Side-chain recognition between a nanobody and a PIG-L family deacetylase

The target is a PIG-L family deacetylase from an Armatimonadota bacterium, possibly one domain of the full protein. Its site is a largely helical surface, bordered by loops, where arginines lie among aromatic side chains. Every structure and binding outcome here comes from computation, not experiment.

Target sequence: MDNSQDMRLVESLLASNRALFVGAHPDDIEFRAGGLVHLLRRRGAEVIFVIATRGGKRLRWPLNRLLERIRSSNQLRAARILGGAEVVLRDYPDGGLPSHIDSFAEDLKSLIEQRKPDVVLCWDPEFVSHPHPDHKAAADAAAAACSDKLGKLDVGVCFYGAPRPNLWVALDDGAVRAKIKSIRAHATEAPWPYFDLRGKRWLLSWMRAEGAKVGAEYAESFRVRLTPPHPPSSP

Starting binder, a 117-residue nanobody: QVQLVESGGGLVQSGDSLRLSCTASGRSISNYLMGWYRQAPGKRRELVADIDLVGEPDYADSVKGRFTISRDNTKDTVYLQMNSLKPEDTAVYYCNAINGPDSSDYWGKGTQVTVSS

Modelled complex:
């Protein structure tokens, strides 16, 4: 039998008026949640990206600063492709975010107070499987920044990259195409032909595998903490 | 870390069949795009076939209709059934796995397939 999910949570997420997406590096959001971003923008929601780093670590000075400029520009273009998300780029050291978790958490808390998003989306702190330590650090900072908000929002905090997802957002073909196009905008990280020959095929099949769990052709998956009392899953 | 071990290679005659196996250890392959590549002496490594997370295969033109890829996630194993083998199929065959669009590839050590005329 197919998995059942609480459609009220999916509907609440898709009905958000303002969503804040937290990423560690340029491309995190597009890879994990680009379909959701496109759907939210299609429905007229305001979408804001906060990206902690500019992604220059794999090159040495001074070429790392050039890479940072390129990746920053690519992030802006990717956000536009998804439907026009606002991008707030920070300049925490790529690979060094674990040493700045408290600072980033304060930064996020201030931004949340200023912008008052209905939902915050971030890396899942339980199982950040990507080897880069900045993913876990961004997850921890976002969790710290959002600790007071969980009980006041229908969805509140929504985790991408979740090893144990409980929320699936169906994507139509348009959302899948927008996601793929936005990922291609990150040319240094999804270079032709590597992405088109290998990475894209994995990504499409992952979205199909997630979609099958809820009777959709494609989906993205997330984890939302279910708070008591939450119908129908009450202790 | 996933580790990949190929088996089933050997020396055969033109027209024969072989079945290659690739068994993974360390992690379940259910979230991996699994594939077979081959490399003949002096040539680049090339894709032969792959099979995605939902079991959909794709094949190089040179092997369509002759080779079949399949996966058994309960055994963490991917197979390549090679029928109507030709001398041109002579190569070292490598198993490949990826579990993300930006993840490093995992490769087996390879298994030699030699097809005599």
């Amino acid at each position: 039998m197919d998995n059942s999910q609480d459609m009220r949570l999916v509907e609440s997420l898709l009905a958000s008026n303002r969503a804040l997406f937290v990423g560690a590096h340029p491309d995190d959001i597009e890879f994990r949640a680009g379909g959701l971003v496109h759907l939210l923008r299609r429905r007229g929601a305001e979408v804001i990206f906060v990206i902690a780093t500019r992604g220059g670590k794999r090159l040495r000075w001074p070429l790392n600063r050039l890479l940072e400029r390129i990746r920053s520009s690519n992030q802006l273009r990717a956000a536009r492709i998804l439907g026009g998300a606002e991008v707030v780029l920070r300049d925490y050291p790529d690979g060094g975010l674990p040493s700045h978790i408290d600072s980033f958490a304060e930064d996020l808390k201030s931004l949340i107070e200023q912008r008052k998003p209905d939902v915050v989306l971030c890396w899942d702190p339980e199982f950040v499987s990507h080897p880069h330590p900045d993913h876990k650090a961004a997850a921890d900072a976002a969790a710290a920044a959002c600790s007071d908000k969980l009980g006041k929002l229908d969805v509140g905090v929504c985790f991408y990259g979740a090893p144990r997802p409980n929320l699936w957002v169906a994507l139509d073909d348009g959302a899948v195409r927008a996601k793929i196009k936005s990922i291609r905008a990150h040319a240094t990280e999804a270079p032709w032909p590597y992405f088109d020959l290998r990475g894209k095929r994995w990504l499409l099949s992952w979205m199909r595998a997630e979609g099958a769990k809820v009777g959709a052709e494609y989906a993205e998956s997330f984890r939302v903490r279910l708070t008591p009392p939450h119908p129908p899953s009450s202790p | 870390q996933v580790q990949l071990v190929e088996s089933g290679g050997g020396l055969v005659q033109s027209g024969d069949s072989l079945r290659l196996s690739c068994t993974a250890s360390g992690r379940s392959i259910s979230n991996y795009l699994m594939g077979w590549y081959r490399q003949a002496p002096g040539k680049r490594r090339e894709l032969v076939a792959d099979i995605d997370l939902v079991g959909e295969p794709d094949y190089a033109d040179s092997v369509k209709g002759r080779f079949t890829i399949s996966r058994d996630n309960t055994k963490d194993t991917v197979y390549l059934q090679m029928n109507s083998l030709k001398p041109e199929d002579t190569a070292v065959y490598y198993c490949n796995a990826i579990n993300g669009p930006d993840s490093s590839d995992y490769w087996g050590k390879g298994t030699q397939v030699t097809v005599s005329s």

Numbering is sequential along each chain, with no antibody scheme. Initially, binder Y37, N96 and D105 make polar contacts with target R198, while binder D50 and D52 pair with target R201 and R208, respectively. Binder L53, I98 and P101 gather around target W202. Each variant is made from the best design so far, the incumbent, and compared with it.

The first variant combines L33→R in CDR1 with D105→T in CDR3. The leucine rests against target R201, and the aspartate forms a salt bridge with target R198. After these changes, predicted affinity is far lower. No reliable pose emerges. Adding a cation and removing an anion beside arginines plausibly creates repulsion, though neither change is tested alone.

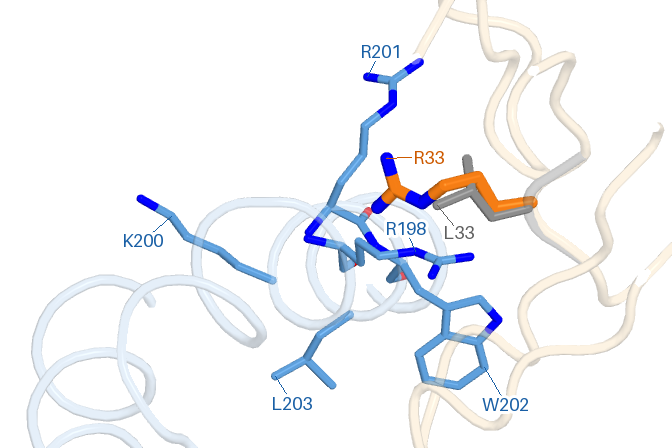
L33→R overlaid on the earlier pose near target R198, R201 and W202, with the old side chain gray, the new one orange and target residues blue. The close-ups each come from a single predicted structure, whose polar contacts are dashed; only those that persist from model to model count as bonds in the text.

The change I51→Y replaces a CDR2 residue that only grazes target R201. The variant is predicted to be a far worse binder. It cannot be placed confidently, and so marginal a contact does not explain the loss. The larger ring may disturb the nanobody's own packing.

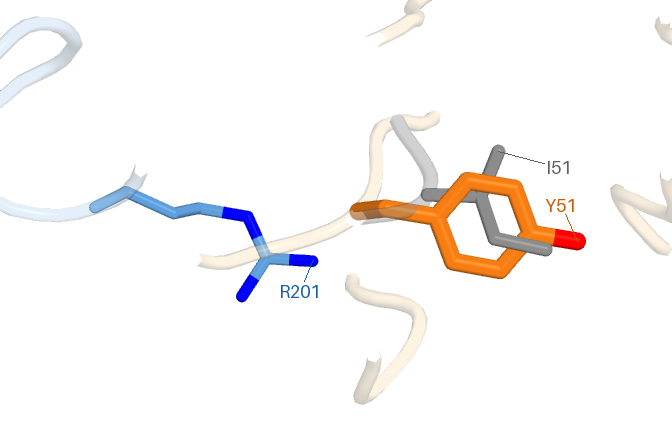
I51→Y overlaid on the earlier pose, with target R201.

Next, Y32→N in CDR1 accompanies D50→M in CDR2. The tyrosine brushes target W202, and the aspartate pairs with target R201. Together they make the nanobody bind about the same in the model, and the incumbent stays. Binder N32 remains peripheral, and M50 lies against R201 without a salt bridge. Binder D58 now pairs with that arginine, which may compensate.

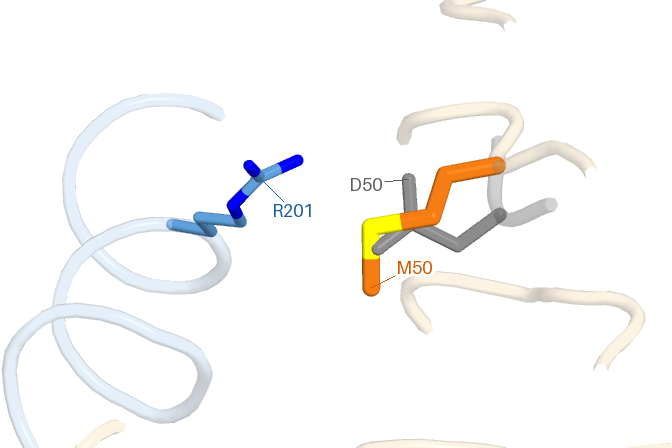
D50→M beside target R201.

In CDR3, G100→A and P101→E replace a glycine that skims target W202 and a proline seated against target F31, G199 and W202. Introduced into the incumbent, they produce a large loss in predicted binding. No dependable pose remains. A carboxylate probably suits this aromatic patch poorly, and replacing glycine and proline may also reshape the loop.

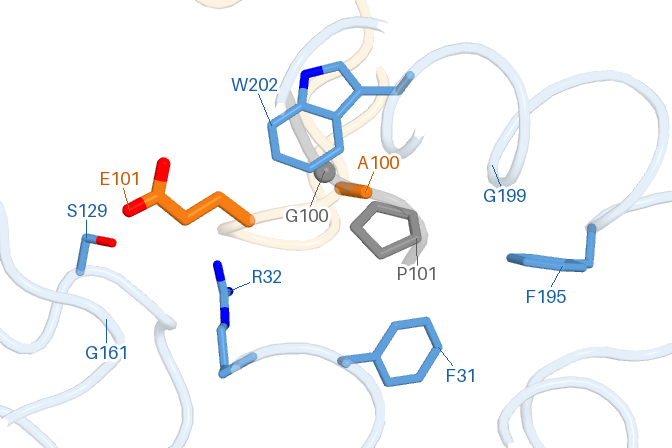
G100→A and P101→E overlaid on the earlier pose near target F31, G199 and W202.

The changes P57→L and D102→T affect a CDR2 proline at the fringe of target R201 and a CDR3 aspartate with no steady partner. Modelling suggests essentially unchanged binding, and neither is kept. Binder L57 and T102 only graze target R201 and E189, respectively, and a new salt bridge from binder E56 to target R208 brings no evident benefit.

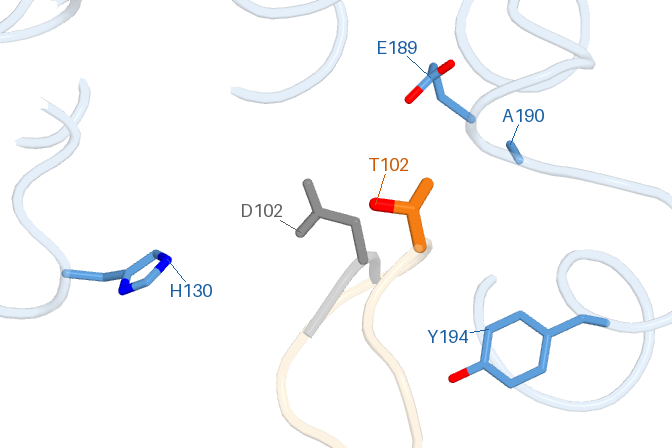
D102→T near target H130, E189 and Y194.

The change D58→K reverses the charge of a CDR2 residue that scarcely reaches target R201. After it, predicted affinity is higher, and the variant becomes the incumbent. The lysine lies against R201 despite their like charges, while binder E56 pairs with target R208. Packing by the long lysine chain may outweigh the repulsion, but the contacts leave the cause uncertain.

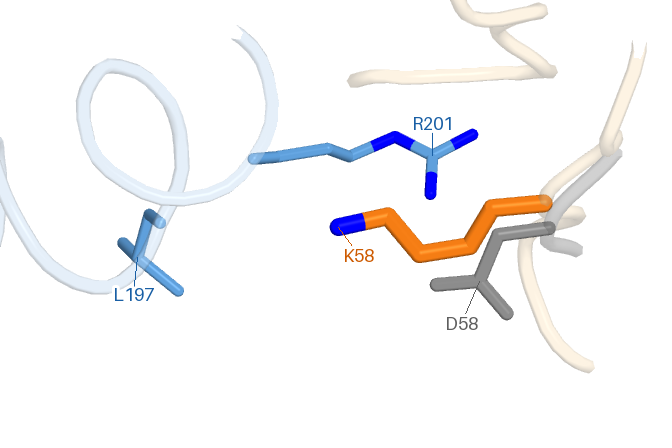
D58→K with target L197 and R201.

In CDR3, I98→F comes with G100→F. The isoleucine contacts target R198 and W202, while the glycine hardly meets W202. This variant is predicted to be a better binder, and both changes carry forward. Binder F98 adds target G199 to its contacts, and F100 spreads across target F31, A190, F195, G199 and W202. Greater nonpolar burial probably outweighs the polar links lost from binder Y37 to target R198 and binder D52 to target R208.

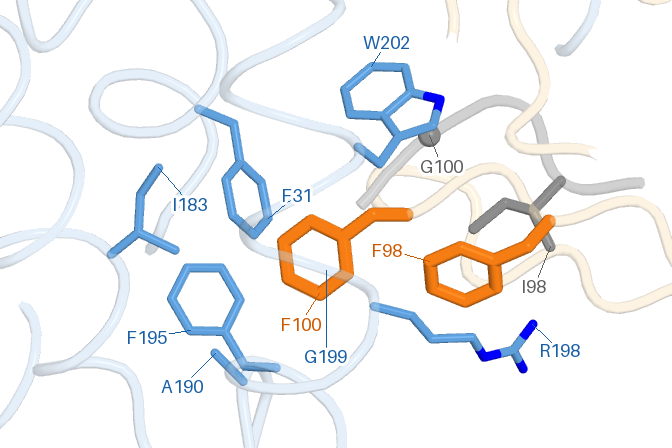
I98→F and G100→F among target F31, F195, R198 and W202.

The pair D50→E and N96→I alters a salt-bridge partner of target R201 and a CDR3 hydrogen-bond partner of target R198. It makes the nanobody bind worse in the model and is dropped. Binder E50 pairs with both arginines, but I96 makes little contact with R198. Losing the asparagine's hydrogen bond may cost more than the added charge pairing returns.

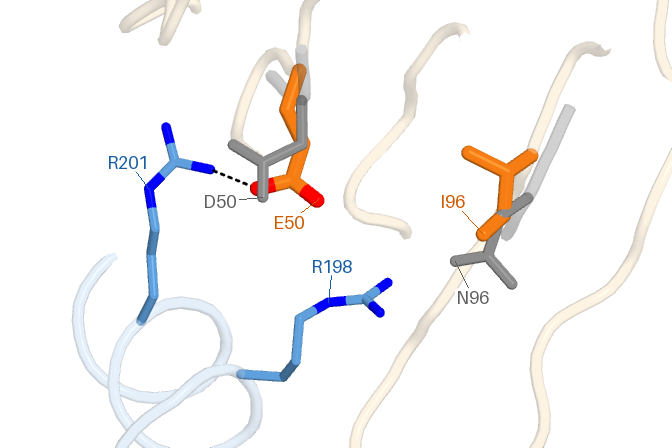
D50→E and N96→I with target R198 and R201.

The change Y32→F removes the hydroxyl from the CDR1 residue bordering target W202. Introduced into the incumbent, it produces no net change in computed binding and is not retained. The phenylalanine is just as peripheral, suggesting that the hydroxyl contributes little.

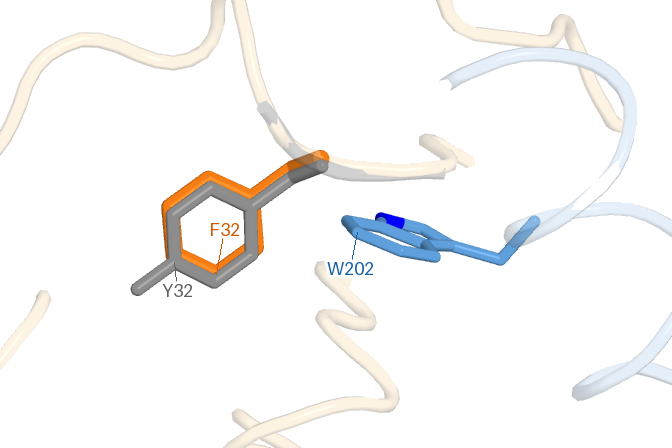
Y32→F beside target W202.

The change F100→T shrinks the residue covering target F31, A190, F195, G199 and W202. The calculation suggests about the same binding, so F100 stays. Threonine still meets F31, G199 and W202, and binder P101 gains contact with target R32. An aromatic ring appears unnecessary at position 100.

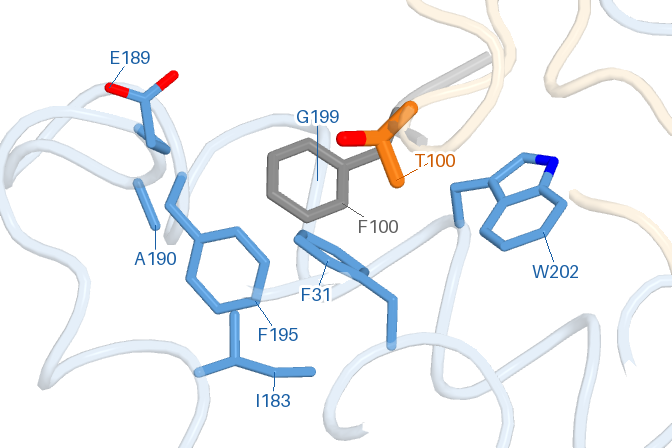
F100→T among target F31, A190, F195 and W202.

In CDR2, L53→Q is paired with K58→Y. The leucine lies across target W202, S205 and W206, and the lysine beside target R201. After these changes, predicted affinity is far lower. Binder Q53 gains a hydrogen bond to S205 but loses packing against it and W206, while Y58 hardly reaches R201. Lost packing at either position could be responsible.

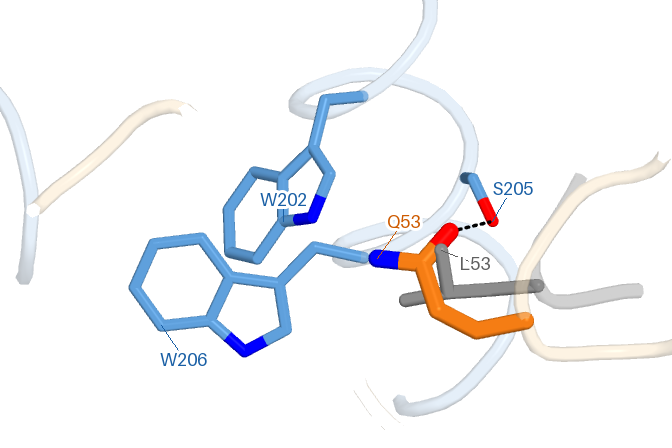
L53→Q with target W202, S205 and W206.

The change E56→D shortens a CDR2 residue that makes a backbone hydrogen bond to target R201. By prediction it is probably neutral, and the incumbent stands. The backbone bond survives, which may explain the tolerance. Binder D56 and D52 both gain salt bridges to target R208, again without evident reward.

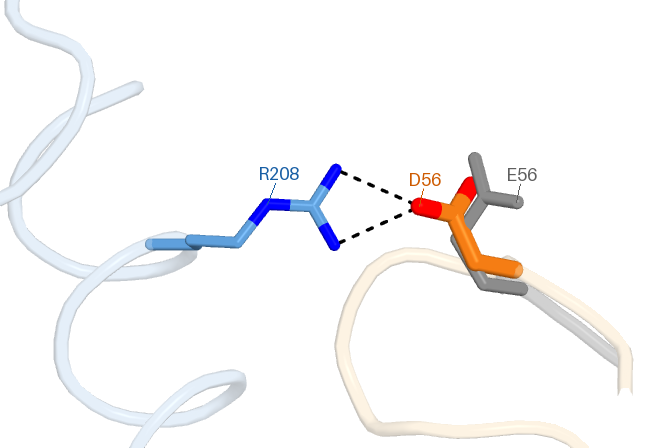
E56→D beside target R208.

In CDR3, F100→I joins S103→K. The phenylalanine occupies the patch around target F31 and W202, while the serine has no lasting contact. The pair makes the nanobody bind better in the model and enters the incumbent. Binder I100 keeps the patch except for target A190, and K103 forms salt bridges with target D27 and E189. These are a plausible source of the gain, although the changes are not separated.

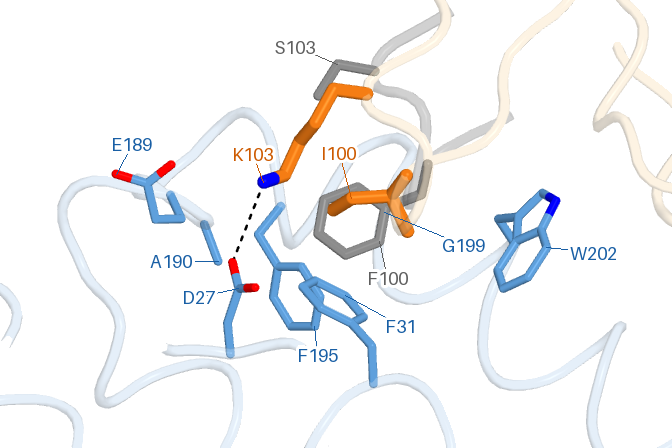
F100→I and S103→K with target D27, F31, E189 and W202.

The changes F98→R and I100→V replace a ring lying on target R198, G199 and W202 and a branched chain touching target F31, F195, G199 and W202. Introduced into the incumbent, they produce a large loss in predicted binding. Binder R98 gives up the packing and brings like charge near R198, which loses its hydrogen bond to binder N96. Binder V100 no longer reaches F195. Since threonine is tolerated at 100, the arginine is the likelier cause.

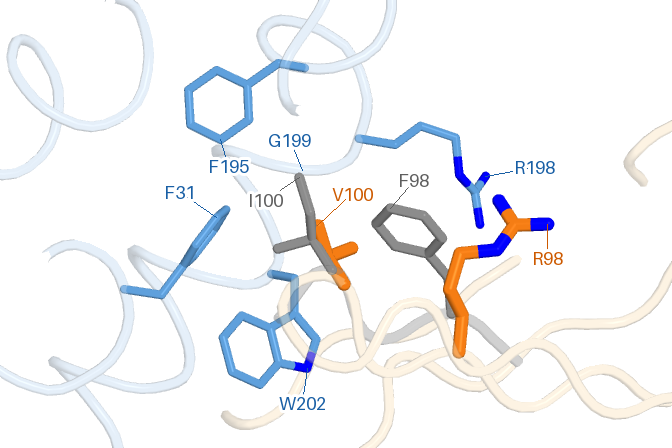
F98→R and I100→V among target F31, F195, R198 and W202.

Next, L53→F and D105→N alter the leucine beside target W202 and W206 and the aspartate paired with target R198. Modelling suggests poorer binding. Binder F53 keeps the packing but loses a backbone hydrogen bond to target S205, and N105 holds R198 by only a hydrogen bond. Salt bridges from binder D52 to target R201 and binder K103 to target E189 also vanish, so the cost may be spread across the polar network.

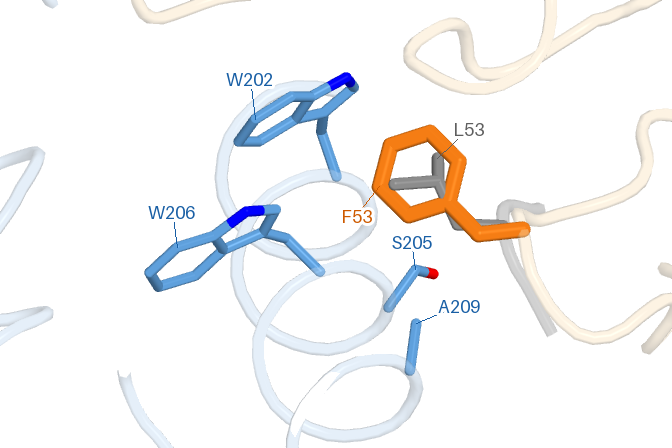
L53→F with target W202, S205, W206 and A209.

In CDR2, D52→Q accompanies V54→W. The aspartate pairs with target R201 and touches S205, while the valine rests on target R208 and A209. After these changes, predicted affinity is far lower. Binder Q52 retains only S205, and W54 meets the same residues as valine did. The lost charge pair, the tryptophan's bulk, or both may be responsible.

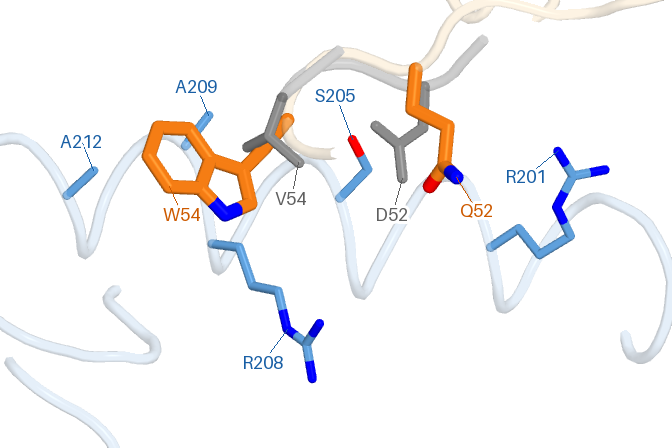
D52→Q and V54→W with target R201, S205, R208 and A209.

The best design carries D58→K, I98→F, G100→I and S103→K, and is predicted to bind far better than the start, with a confidently modelled interface.

Final sequence: QVQLVESGGGLVQSGDSLRLSCTASGRSISNYLMGWYRQAPGKRRELVADIDLVGEPKYADSVKGRFTISRDNTKDTVYLQMNSLKPEDTAVYYCNAFNIPDKSDYWGKGTQVTVSS

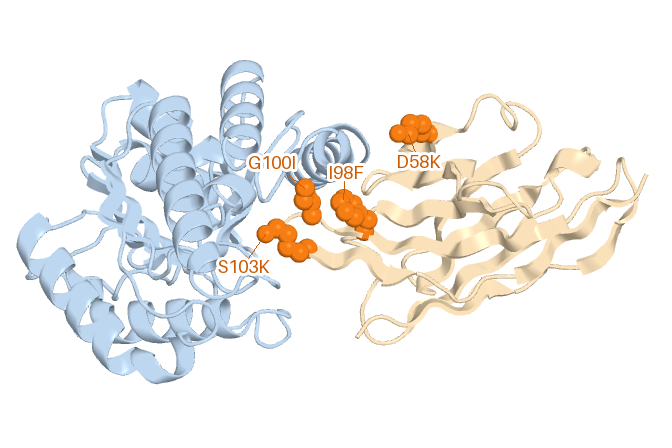
The final complex, with the target pale blue, the binder pale orange and side chains that differ from the start as orange spheres.

The predictions favor a binder that covers the surface around target F31, W202 and W206 with nonpolar side chains: leucine at 53, phenylalanine at 98, isoleucine at 100 and proline at 101, with some latitude at 100. Around this core they favor binder D50 and D52 facing target R201, binder N96 and D105 facing target R198, and binder K103 reaching target D27 and E189. Lysine is preferred to aspartate at binder position 58, so charge alone is an incomplete guide.

The substitutions tried at binder positions 32, 56, 57 and 102 make little predicted difference, and extra salt bridges to target R208 bring no consistent gain. The predictions disfavor tyrosine at binder position 51. On the less certain evidence of paired changes, they also disfavor arginine at 33 or 98, glutamine at 53, glutamate at 101, tryptophan at 54, and removing the polar or charged groups at 52, 96 and 105.